Student: A lone tyrosine stands out among the many methionines at this site on the competence protein ComFB. The target sequence is: MIMLNMFIKSMQLDEEKRIVVVIQDAIAEYFLKDESKKMLKDMAQKSLGDAFIKLEVAKTSFRVTVTEGTEEESMKTIEAEIMKAIEMAMSFMSQMNPDKQ

The starting design, a 64-residue minibinder, is: NEEEEEEPYSPEEEEEILRRFERLVKSPRGFLAGTLVVAIMHENGMALRLARKRERAAERAARA

This is the structural model for those sequences.
């Protein structure tokens, strides 16, 4: 729960029922670049499968359009994927900073 | 009172870290994790550089 907020500020549906994920400012500068768009799309297609329709990337957010009726399940899937990425980052960082005491 | 704590890793350790990072970012999930790692490391490095810049500026002003 708290670890998810290391990556995102919020995840909710907009008026057009797109899933809007707002990224923490410190992360957005590195995460939402042109190079990252392809990886985000690939991840969305693999994780959401046939529910995935479209990914739109903005400066501090991205929006995912999914098949009607799959919005809530897709939000849970996106959340789980972000958590897995956070866990990988923390594990990597732990290996870089071993105990020195 | 350690004035020389600017090098946390040896050259061999840095090379191993880079190899692990290259393996990390080969997958889409690993790439996302890598962007988080880079953001954390860069933010920490930027904060340190700004502190040193202010310190040097203050030292030059004192000499003038």
């Amino acid at each position: 729960m708290i670890m998810l907020n290391m990556f995102i500020k919020s995840m909710q549906l907009d008026e057009e029922k797109r899933i809007v994920v707002v990224i923490q400012d410190a992360i957005a500068e590195y995460f939402l670049k042109d190079e990252s768009k392809k990886m985000l799309k690939d991840m969305a297609q693999k994780s959401l499968g046939d529910a995935f329709i479209k990914l739109e990337v903005a400066k501090t957010s991205f929006r995912v359009t999914v098949t009607e009726g799959t919005e809530e399940e897709s939000m849970k899937t996106i959340e789980a994927e972000i958590m897995k990425a956070i866990e990988m980052a923390m594990s990597f960082m732990s290996q870089m900073n071993p105990d020195k005491q | 009172n350690e004035e020389e704590e600017e090098e946390p890793y040896s050259p061999e350790e840095e090379e191993e870290i880079l190899r692990r990072f290259e393996r990390l970012v080969k997958s889409p999930r690993g790439f996302l994790a890598g962007t988080l790692v880079v953001a954390i490391m860069h933010e920490n490095g930027m904060a340190l550089r700004l502190a040193r810049k202010r310190e040097r500026a203050a030292e030059r002003a004192a000499r003038a």

How do they meet?

Tutor: The structures are predicted, and every statement about binding is computed from their interfaces rather than measured. That tyrosine, target Y30, hydrogen bonds to binder H42. The binder's second helix lies along a largely nonpolar surface that includes target I27, F31, A85 and A89, while its first helix reaches target F92 and M96.

Student: What do L32A and H42R do in the first trial?

Tutor: Together they are predicted to boost binding, and both enter the parent sequence. In the second helix, binder L32 lay against target F31, L40 and M43, whereas the smaller alanine meets target F7 and F31. Binder R42 keeps the hydrogen bond to target Y30 and adds a salt bridge to target E29. The binder's own F31 also gains contact with target F31. A closer fit or the charge pair could be responsible.

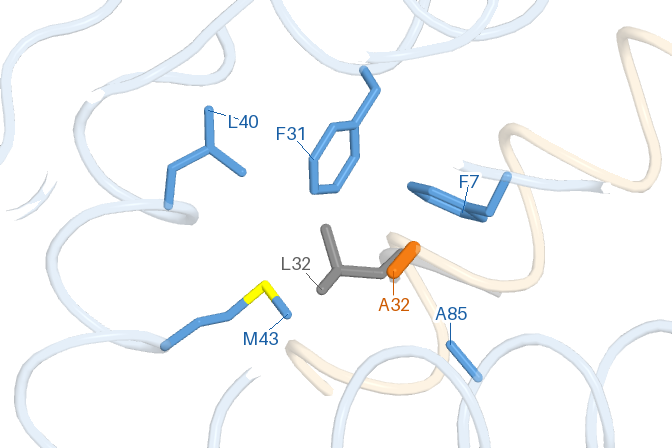
L32A is shown with the old side chain gray, the new one orange, and target F7, F31, L40, M43 and A85 blue. The close-ups each come from a single predicted structure, whose polar contacts are dashed; some don't hold up in repeat predictions, and the text doesn't count them.

Student: What about R29K, which keeps the positive charge?

Tutor: Predicted binding is reduced, so arginine stays. Early in the second helix, binder R29 forms a salt bridge with target E81 and rests along target K84, A85 and M88, despite K84's like charge. The lysine variant cannot be placed with confidence. Arginine's longer reach and broader charged group may suit target E81 better.

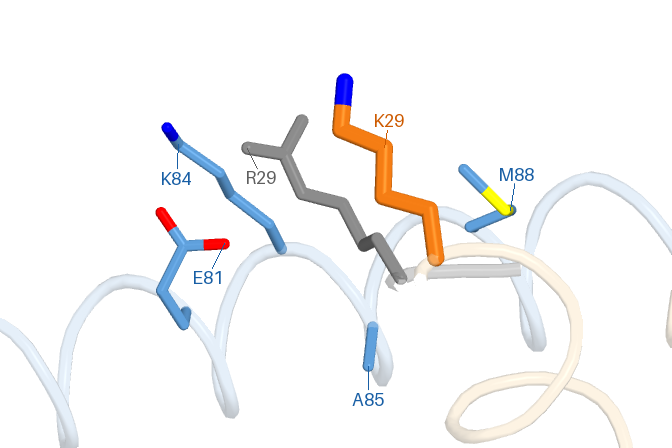
R29K is shown beside target E81, K84, A85 and M88.

Student: How does the trial of F31M with A39D turn out?

Tutor: That design is far less likely to bind, by the model, and is set aside. Binder F31 was touching target F31, S36 and M39, and binder A39 sat against target A26 and I27. No dependable complex emerges after the change. Burying aspartate's charge against nonpolar residues could be costly, but so could losing the aromatic ring.

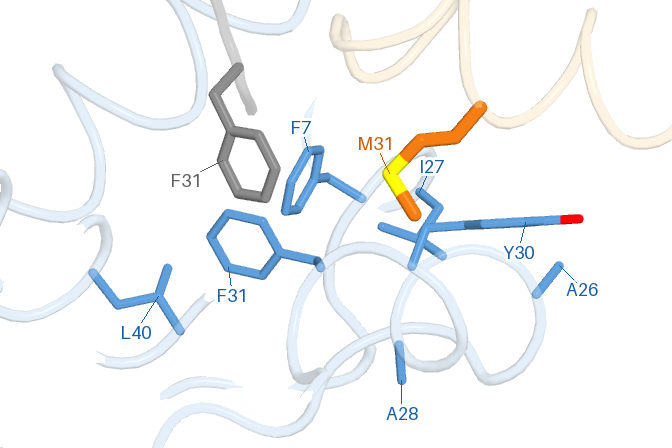
F31M is laid onto the earlier design's pose, with target residues including F7, I27, Y30 and F31.

Student: And S10T?

Tutor: Predicted binding is essentially unchanged, and the parent sequence keeps serine. Neither side chain at this binder loop position makes lasting contact with the target, which probably explains why an extra methyl group matters so little.

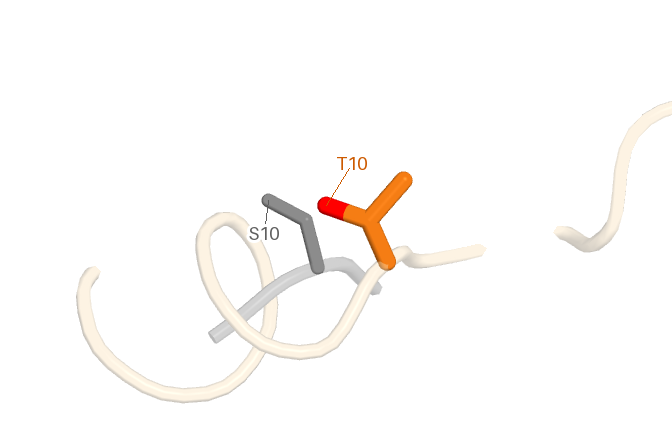
S10T is shown with no target residue near enough to draw.

Student: What happens with A33V?

Tutor: It is predicted to be very harmful and is dropped. Binder A33, in the second helix, points its methyl group at target A85, M88 and A89. With valine, the binder's placement becomes uncertain. The helices probably approach too closely here for a branched side chain, and valine also favors helices less than alanine does.

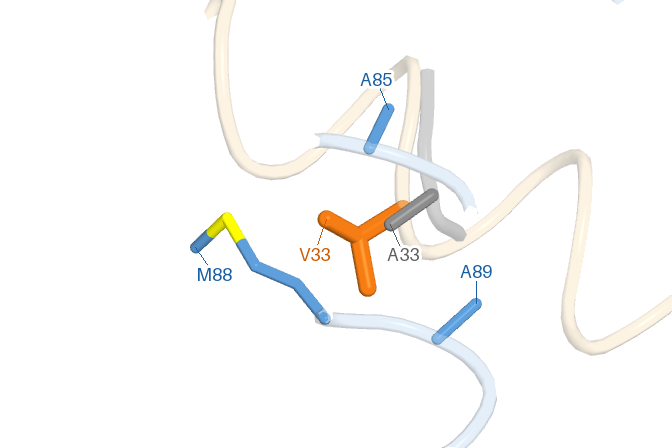
A33V appears with target A85, M88 and A89.

Student: Suppose F21V is combined with A32I.

Tutor: The pair is predicted to diminish binding sharply, so neither is kept. Binder F21 in the first helix had leaned on target F92, and binder A32 on target F7 and F31, but the variant has no reliable docked arrangement. Valine may leave a gap where two rings met, while isoleucine may crowd its neighbors. This trial cannot separate those effects.

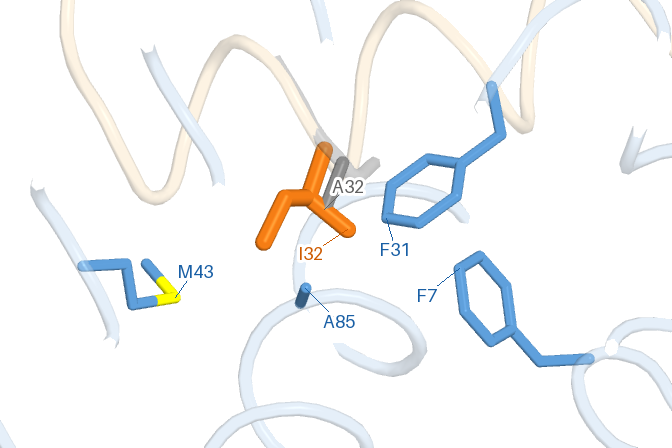
A32I is drawn among target F7, F31, M43 and A85.

Student: What does the model make of G30S?

Tutor: The design becomes much less likely to bind, by the model, and glycine remains. Binder G30, in the second helix, only grazes target M88, yet the serine variant cannot be positioned reliably. So slight a contact does not explain the result. Perhaps there is no room for a side chain, either at the interface or within the binder.

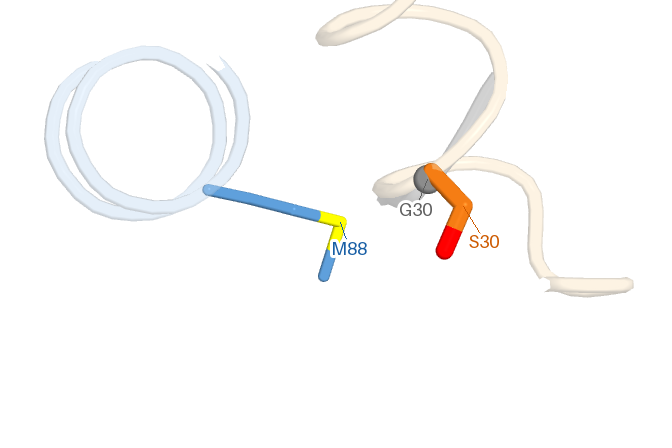
G30S is shown next to target M88.

Student: How about I17F, in the first helix?

Tutor: It is predicted to be harmless, with no clear gain, so isoleucine is retained. Binder I17 touches target M96, and phenylalanine reaches target F92 as well. Binder R20 also picks up target F92, but binder Y9 loses its hydrogen bond to the backbone of target M96. These changes may offset each other.

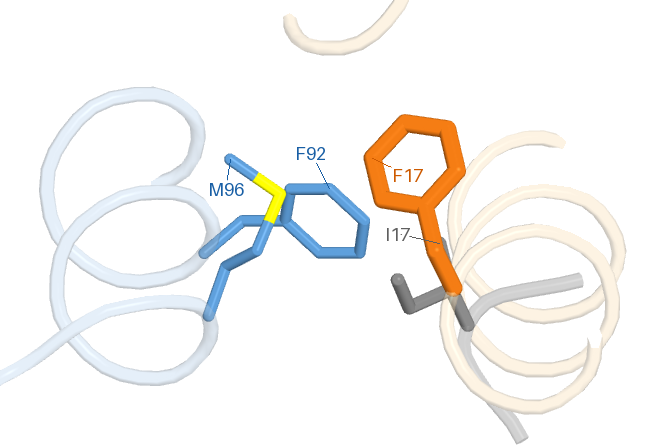
I17F appears beside target F92 and M96.

Student: What comes of Y9Q together with I40V?

Tutor: Predicted binding stays about level, and the parent sequence stands. In the binder's loop, glutamine gives up tyrosine's packing and backbone hydrogen bond with target M96. In the second helix, V40 settles against target M93, which I40 only brushed, while binder M41 loses that contact. The tyrosine's contacts seem dispensable, unless the valine compensates for them.

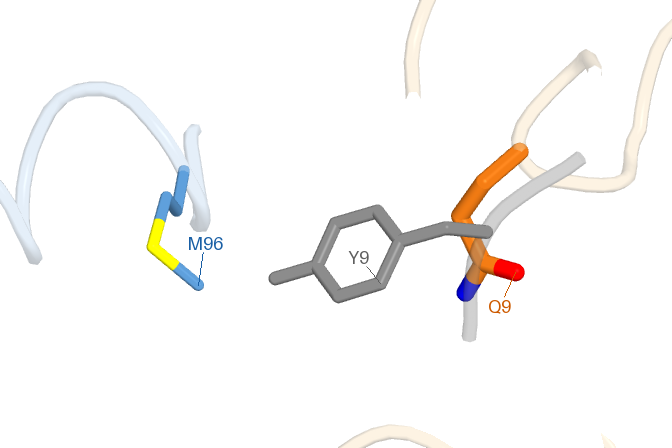
Y9Q is drawn with target M96.

Student: And the trial of V37I with A58L?

Tutor: This design is more likely to bind, by the model, and becomes the parent sequence. Binder I37 meets the same target residues as valine did, A89, F92 and M93, with one more carbon. In the third helix, A58 had no stable contact, but leucine reaches target Y30, and binder E55 now rests on that tyrosine and hydrogen bonds to it. Binder R20 trades a hydrogen bond to target Q95 for contact with target F92, and binder M41 leaves target M93. Fuller nonpolar packing at either substituted position could explain the gain.

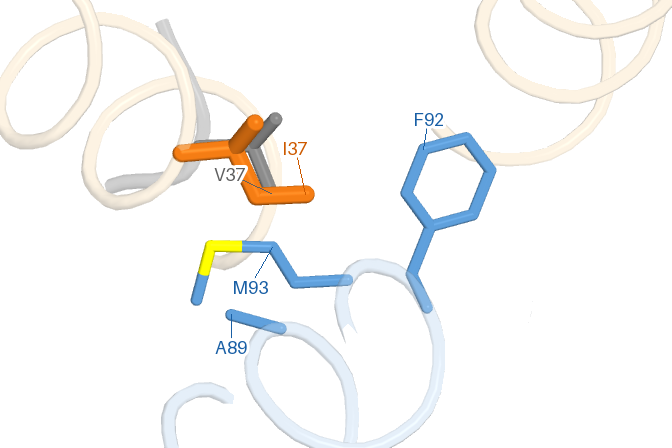
V37I is shown against target A89, F92 and M93.

Student: What follows from E2L plus A32Y?

Tutor: Predicted binding is greatly reduced, and both are discarded. Binder position 2, in a loop, makes no sustained target contact either way. Binder Y32 keeps target F31, loses target F7 and reaches target L40 and M43, with hydrogen bonds to the backbone of target S36 and L40. Meanwhile, the F31 rings of binder and target separate. The bulky tyrosine is the likelier cause, perhaps disturbing the surrounding fit despite its new hydrogen bonds.

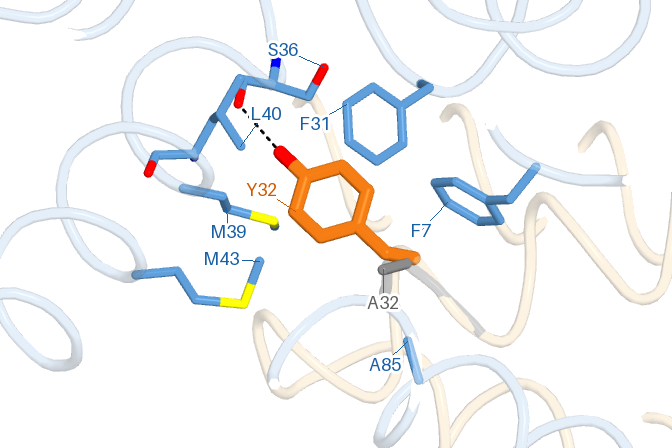
A32Y is drawn among target F7, F31, S36, M39, L40, M43 and A85.

Student: How do R29L and A32F fare?

Tutor: They are predicted to be harmful as a pair and are not adopted. Binder L29 still lies along target K84, A85 and M88 but cannot form the salt bridge to target E81. Binder F32 touches target F31, M39, L40 and M43, without alanine's contact to target F7. Binder F31 and T35 both lose target F31, and binder L24 loses target M88, though binder Y9 gains a hydrogen bond to target N97. The missing charge pair and the added bulk are both plausible causes.

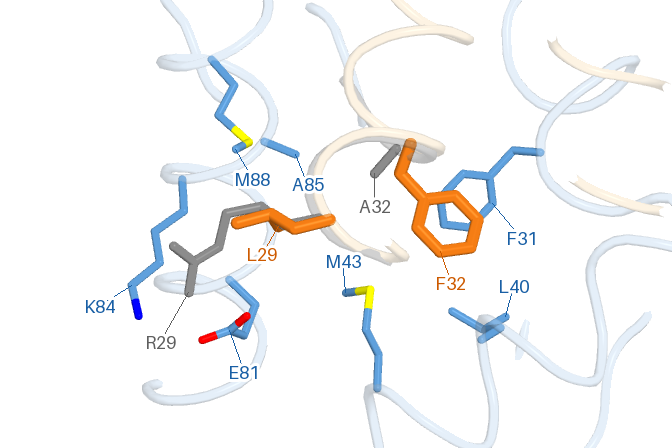
R29L and A32F appear with target F31, L40, M43, E81, K84, A85 and M88.

Student: What does A33G do?

Tutor: It is predicted to diminish binding severely, so alanine stays. Glycine removes the methyl group that nestled among target A85, M88 and A89, and the model finds no convincing complex. That methyl may both fill a small hollow and steady the helix.

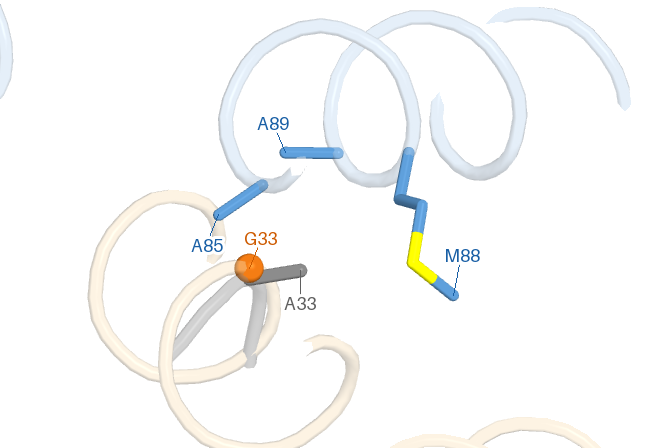
A33G is shown beside target A85, M88 and A89.

Student: And A33W, at the same position?

Tutor: Predicted binding again falls steeply, and the substitution is rejected. No trustworthy arrangement replaces alanine's contacts, presumably because tryptophan is too large for the space. Taken with valine and glycine, this suggests a narrow size requirement.

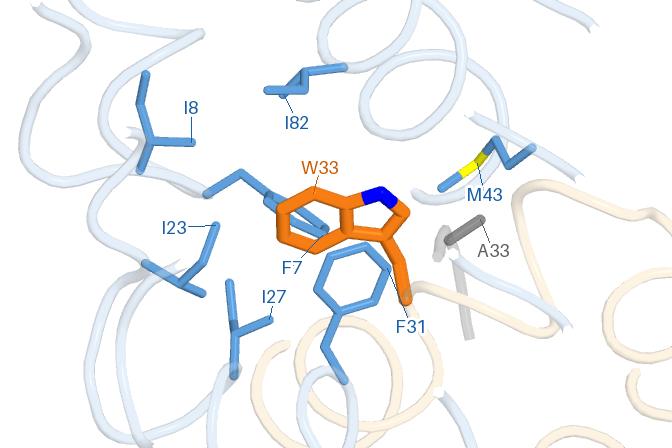
A33W is laid onto the earlier design's pose, with target F7, I8, I23, I27, F31, M43 and I82.

Student: What about L36A with R42I?

Tutor: The result is far less likely to bind, by the model, and the parent sequence is kept. Binder L36 had reached target F7, I27, I86 and A89, whereas binder R42 by now only skims target Y30. The variant's position on the target is unresolved. Shortening leucine probably leaves a central hydrophobic cavity, although R42I may contribute too.

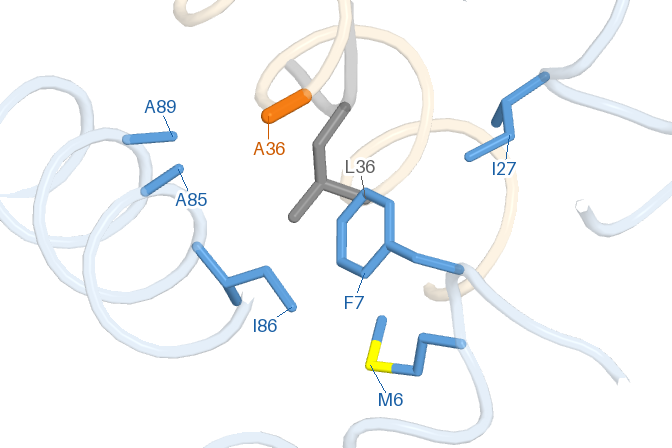
L36A is drawn among target M6, F7, I27, A85, I86 and A89.

Student: How does R54F turn out?

Tutor: It is predicted to be very helpful and joins the parent sequence. Binder R54, in the third helix, touched target M96, and phenylalanine covers both target M96 and F92. Binder I17 also gains target F92, and binder M41 gains target M96. An uncharged ring probably completes a nonpolar cluster drawn from all three binder helices. Made alone, this substitution can take the credit.

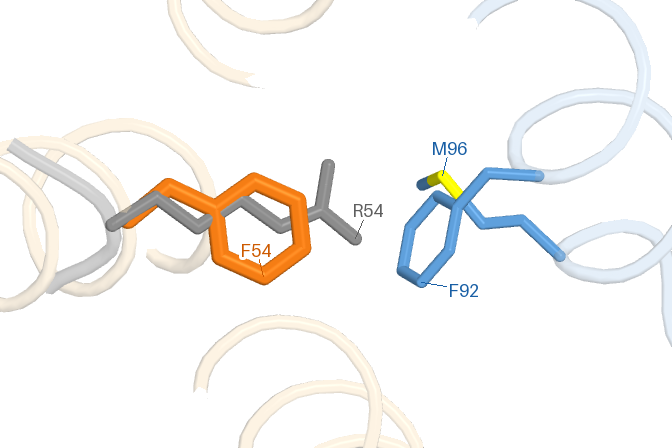
R54F is shown with target F92 and M96.

Student: And F31Y on the binder?

Tutor: Predicted binding hardly moves, so phenylalanine stays. Tyrosine keeps the contacts with target S36 and M39 and adds a hydrogen bond to that serine, but loses target F31. Elsewhere, binder E43 gains target A26, and binder L58 loses target Y30. The new interactions may simply balance the lost packing.

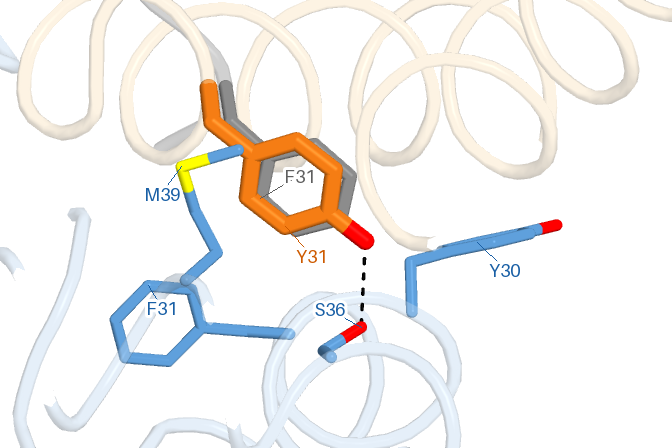
Binder F31Y appears beside target Y30, F31, S36 and M39.

Student: Which design is best overall?

Tutor: The one carrying L32A, V37I, H42R, R54F and A58L. Its predicted binding is greatly improved over the start, and its interface is modelled with confidence. Its sequence is: NEEEEEEPYSPEEEEEILRRFERLVKSPRGFAAGTLIVAIMRENGMALRLARKFERALERAARA

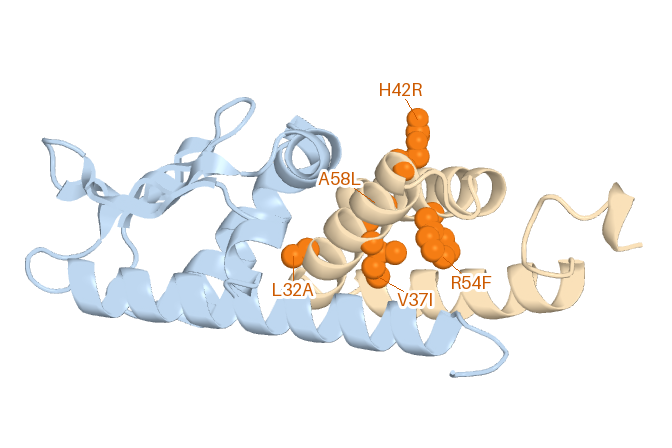
The whole final complex shows the target in pale blue, the binder in pale orange, and side chains that differ from the start as orange spheres.

Student: So what does this target want from a binder?

Tutor: The predictions favor a closely fitting, mostly nonpolar second helix. That means glycine at binder position 30, alanine at 33 and probably alanine at 32, with the larger L36 and I37 on either side of target A89 and an aromatic ring at binder position 31. At one edge they favor binder R29, paired with target E81. Around target F92 and M96 they favor hydrophobic cover, most clearly from binder F54, alongside I17 and F21. Binder L58 and E55 offer packing and a hydrogen bond to target Y30.

They disfavor serine at binder position 30, lysine at 29, and either shrinking or enlarging A33. Bulk at 32, a negative charge at 39 and smaller side chains at 21 or 36 also look best avoided, though that evidence comes only from paired substitutions.